# An antibody Fv against a Variovorax cysteine-rich secretory protein

The starting design is an antibody Fv, its heavy chain (HC) and light chain (LC) each numbered sequentially. It sits on a cysteine-rich secretory protein family protein from Variovorax sp. 770b2. All structures and binding outcomes here come from a prediction model, not from measurement.

Target: MAPIAPVAPAAPAVAPATPPATSSTDLPKTAFQQEALDAHNKARAEEGKGLSSLKWSAKLQTDAQAWADQCAFSHQVPAGEGQNLFATSKPTATASEAVHDWMTEKAGYTYGAAGGTCVPGKMCGHYTQVIWQDTTEVGCAVKTCETMKDGISPGTILVCNYSPAGNFIGRPPYRAQ

Starting design: VH: QVQLVQSGAEVKKPGSSVKVSCKASGGSVSDFPLSWVRQAPGQGLEWMGWINSGFRKTNYAQKFQGRVIITADESSNTAYMELNSLKSEDTAVYYCAKRQDIKKLQIGQSTGSGLDIWGQGTMVTVSS VL: DIVLTQTPLSLPVSLGDQASISCRSSQSLVDSNGNSKLHWYLQKPGQSPKLLIYKASFRYSGVPDRFSGSGSGTDFTLKISRVEAEDLGVYFCSQTGEGNPITFGAGTKLELK

HC CDR-H3 reaches across target F73, H75, F86 and the helix bearing D101 and E105. CDR-H2 covers target P91 and P154, while LC CDR-L1 meets target D150. Each new design is compared with the reference, the best so far.

## The heavy-chain loops

What does HC G108P + S110I do to CDR-H3?

Result: It is predicted to be severely damaging, with no reliable pose. HC G108 only grazes target M1 and HC S110 has no stable contact, so the cause may be altered loop shape.

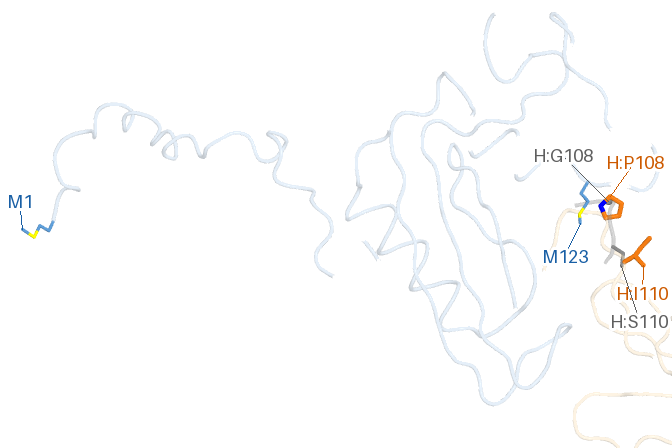
HC G108P + S110I near target M1 and M123, with old side chains gray, new ones orange and target residues blue. These views use one predicted model apiece and draw its polar contacts as dashes; some don't hold up in repeat predictions, and the text doesn't count them.

How does HC F55L + Q106T fare?

Result: It comes out far behind in the prediction, without a credible pose. In the reference, HC F55 lies against target P91, P154 and their neighbours, while HC Q106 rests on M123 and hydrogen-bonds to the G125 backbone. Shorter side chains may not reach.

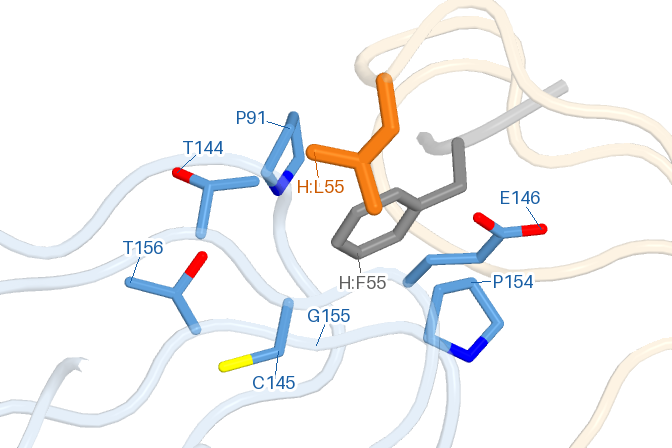
HC F55L beside target P91, T144, P154 and G155.

What about HC G54D + L105H + T111V?

Result: This design is much less likely to bind, by the model, and cannot be placed with confidence. HC G54 and T111 have little or no contact, but HC L105 nestles among target F73, S74, H75 and L85, where a more polar histidine may fit poorly.

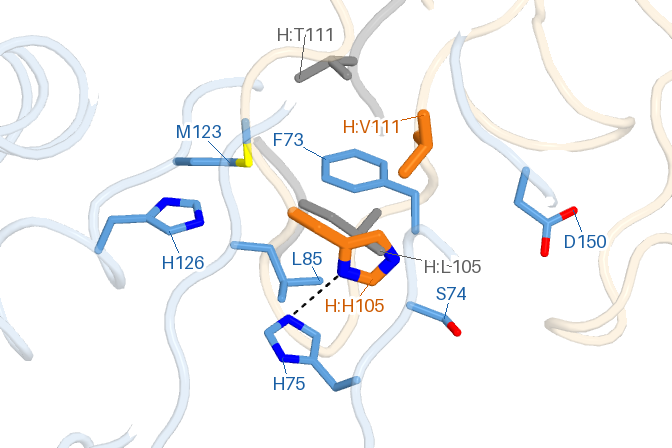
HC L105H + T111V with target F73, H75, L85 and M123.

How does HC K57F + I102V compare?

Result: It underperforms in silico. HC F57 still touches target P154 but cannot make lysine's salt bridge and hydrogen bond to E146. HC V102 settles against target I152, which isoleucine only brushed, while HC L105 loses packing on S74, H75 and L85. Either loss could matter.

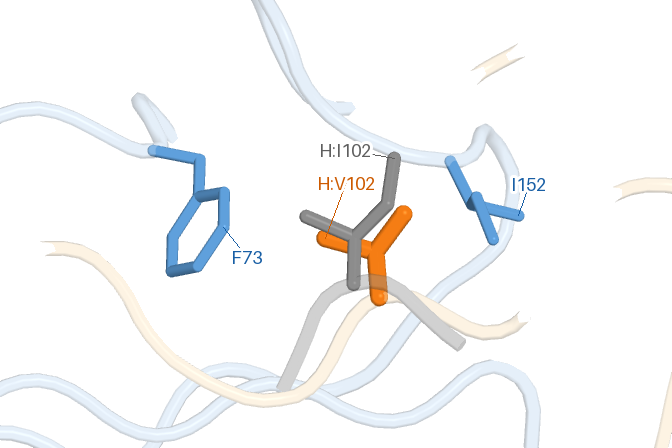
HC I102V beside target F73 and I152.

What happens with HC N52G + Q109R?

Result: The pair is predicted to be very damaging, leaving no dependable pose. Glycine lacks the side chain with which HC N52 hydrogen-bonds to the target S89 backbone. HC Q109 bonds to the backbone of target K122, whose charge might repel arginine.

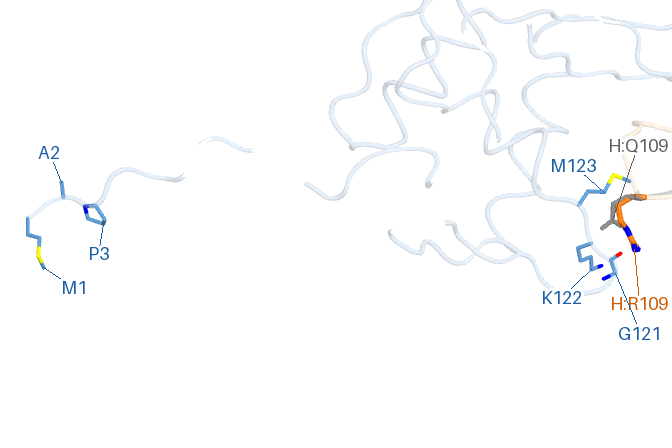
HC Q109R near target G121, K122 and M123.

## The light-chain edge and CDR-H3

What follows from LC L29M + N33S + E98K?

Result: The design comes out behind in the prediction. LC position 29 stays off the target, and LC K98 loses the glutamate's faint contacts. LC S33 only skims target D150, giving up asparagine's hydrogen bond to the F73 backbone and its packing on S74. HC K57 and L105 also lose packing.

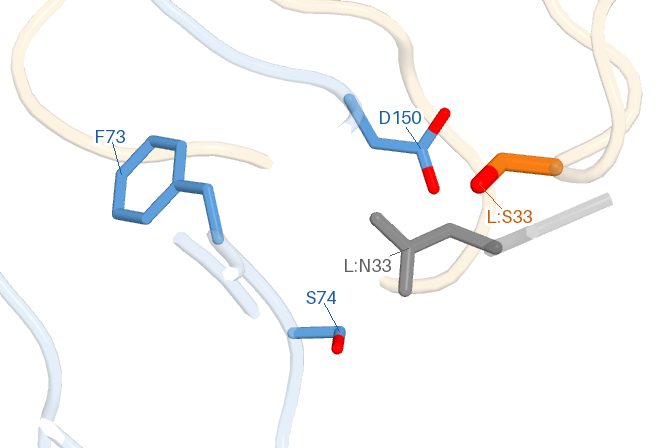
LC N33S with target F73, S74 and D150.

Where does HC I107G + LC G99L land?

Result: It outperforms the reference in silico and replaces it. HC I107 lightly touched target H75 and the N-terminal stretch, and LC G99 grazed S153. Neither replacement makes steady contact, and HC Q109 lets go of target K122 and M123. The contacts do not explain the gain.

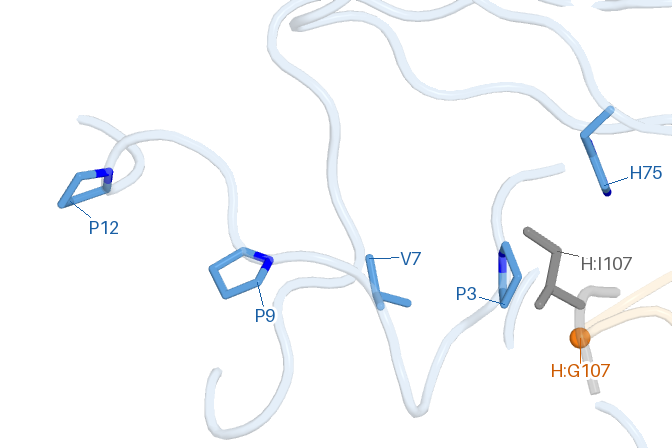
HC I107G near target V7, P9, P12 and H75.

What is the effect of HC D101G + L105V + LC E98Q?

Result: Binding is less likely, by the model. HC V105 keeps its backbone hydrogen bonds but no longer reaches target S74. LC Q98 sheds a like-charge clash with target D150, but also a hydrogen bond to its backbone. HC G101 merely shifts a glancing contact from target T88 and S89 to I152.

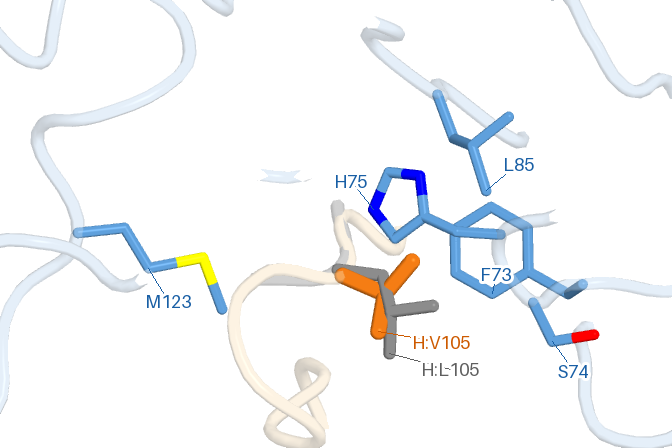
HC L105V among target F73, S74, H75 and L85.

## Around the target's strands and adjoining loops

How does HC F32V + F55L do?

Result: It underperforms badly in silico, with no trustworthy pose. HC F32 hardly meets target S89, whereas HC F55 covers P91 and P154. Both designs carrying F55L fall far behind, suggesting that these prolines suit an aromatic ring, though the change is never tested alone.

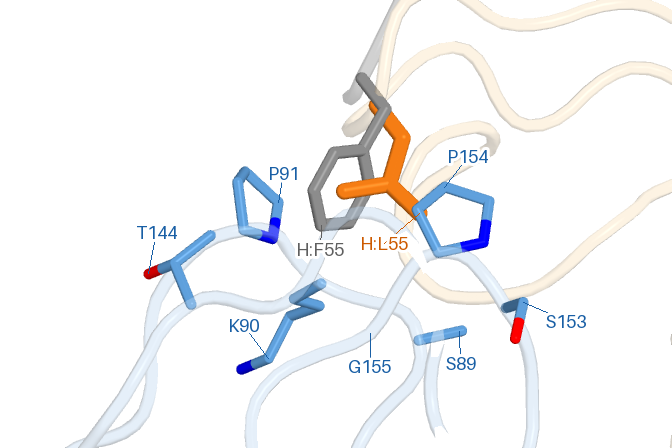
HC F55L, laid onto the earlier design's pose, with target P91, T144 and P154.

And HC N52D + R99M + L105S?

Result: The prediction puts it far behind and gives no convincing pose. Aspartate lacks the hydrogen-bond donor that HC N52 may offer the target S89 backbone, and serine lacks the nonpolar bulk of HC L105. HC R99, which leans on target I152, also goes, so the cause is unresolved.

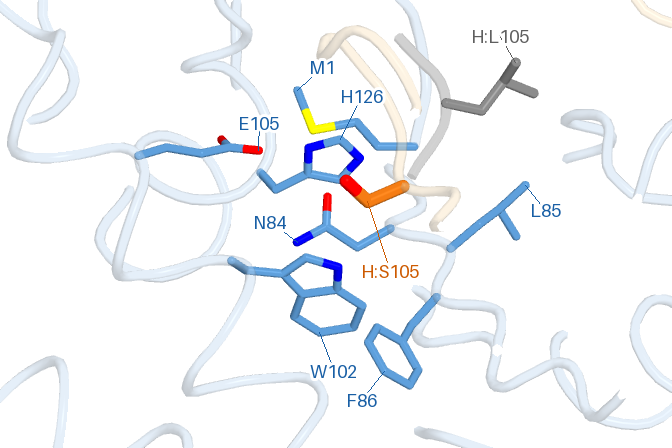
HC L105S, laid onto the earlier design's pose, with target L85, W102 and H126.

What does HC I102R + K103L + T111S bring?

Result: It is predicted to be advantageous and becomes the reference. HC position 102 moves from target F73 to F86, and its arginine forms a salt bridge with target D101. HC position 103 leaves target F86 for F73, A87, G151 and I152, keeping its backbone bond to A87. The exchange plausibly puts charge beside an acid and leucine on a nonpolar patch. HC S111 loosens from target M123 as HC K104 and Q109 gain contact there.

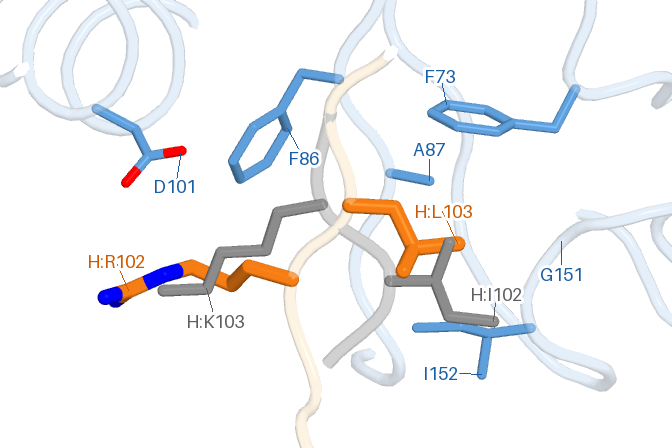
HC K103L + I102R with target F73, F86, D101 and I152.

How does HC R99Q + D101V + LC E98N turn out?

Result: It is far less likely to bind, by the model. HC V101 retains the backbone pairing with target S89, but HC Q99 loses light contact with G151 and I152. LC N98 drops the hydrogen bond to target D150, and HC Q109 its bond to G121. These modest losses only partly explain the fall.

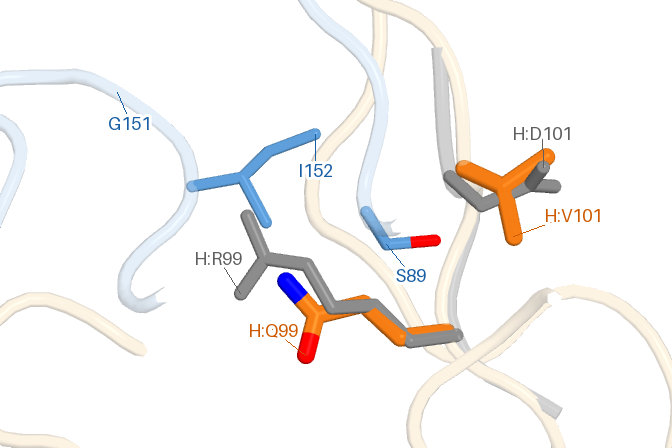
HC D101V + R99Q near target S89, G151 and I152.

## The rim and the target's acidic helix

What comes of HC R56D + Q100T + LC Y60A?

Result: It comes out ahead in the prediction and is the new reference. HC position 56 and LC position 60 remain off the target, and HC position 100 still just brushes I152. Elsewhere, HC D101 adds a hydrogen bond to target S89 and HC S111 packs against M123, while HC L103, K104 and Q109 shed contacts. Any benefit appears indirect.

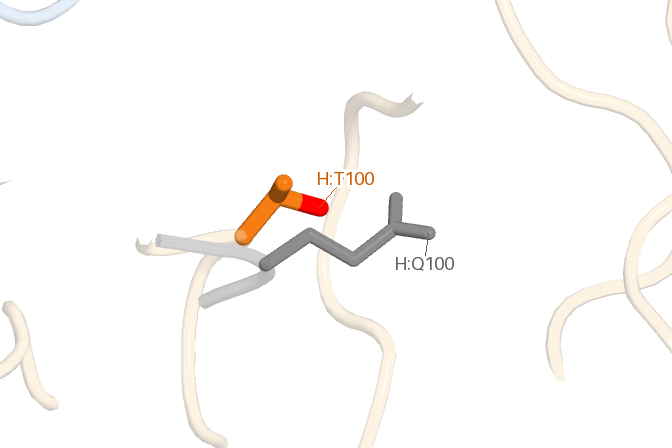
HC Q100T, with no target residue close enough to draw.

How does the helix take HC R102Y + K104N?

Result: The pair is predicted to be strongly damaging. HC Y102 keeps contact with target F86, adds T88 and hydrogen-bonds to target D101. HC N104 hydrogen-bonds to target D101 and W102. But the salt bridges to target D101 and E105 vanish, and neutral hydrogen bonds seem a poor substitute.

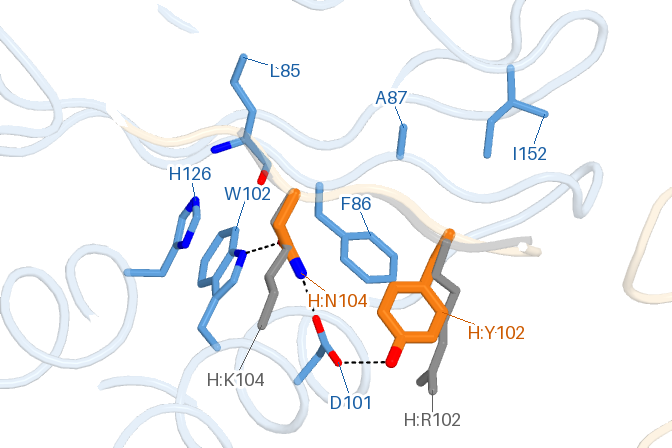
HC K104N + R102Y with target F86, D101, W102 and H126.

## What the target asks of a binder

The best design carries HC R56D + Q100T + I102R + K103L + I107G + T111S and LC Y60A + G99L. It far outperforms the start in silico, with a confidently predicted interface.

Final design: VH: QVQLVQSGAEVKKPGSSVKVSCKASGGSVSDFPLSWVRQAPGQGLEWMGWINSGFDKTNYAQKFQGRVIITADESSNTAYMELNSLKSEDTAVYYCAKRTDRLKLQGGQSSGSGLDIWGQGTMVTVSS VL: DIVLTQTPLSLPVSLGDQASISCRSSQSLVDSNGNSKLHWYLQKPGQSPKLLIYKASFRASGVPDRFSGSGSGTDFTLKISRVEAEDLGVYFCSQTGELNPITFGAGTKLELK

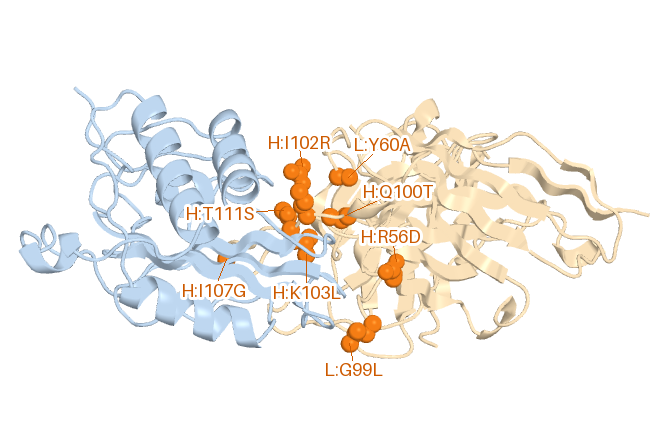
The whole final complex, target pale blue and binder pale orange, with side chains that differ from the start as orange spheres.

Because changes came in groups, individual roles remain inferences. The predictions favor positive side chains at HC 102 and 104, facing target D101 and E105, with leucines at HC 103 and 105 around target F73. They favor an aromatic ring at HC 55 over target P91 and P154, asparagine at HC 52 for the S89 backbone, and lysine at HC 57 for E146. HC Q106 and LC N33 supply further hydrogen bonds to the target backbone.

The predictions argue against neutralizing the charges that face the helix, shrinking HC F55, or making HC L105 smaller or more polar. They also favor keeping LC E98 despite its proximity to target D150, since every design replacing it falls behind.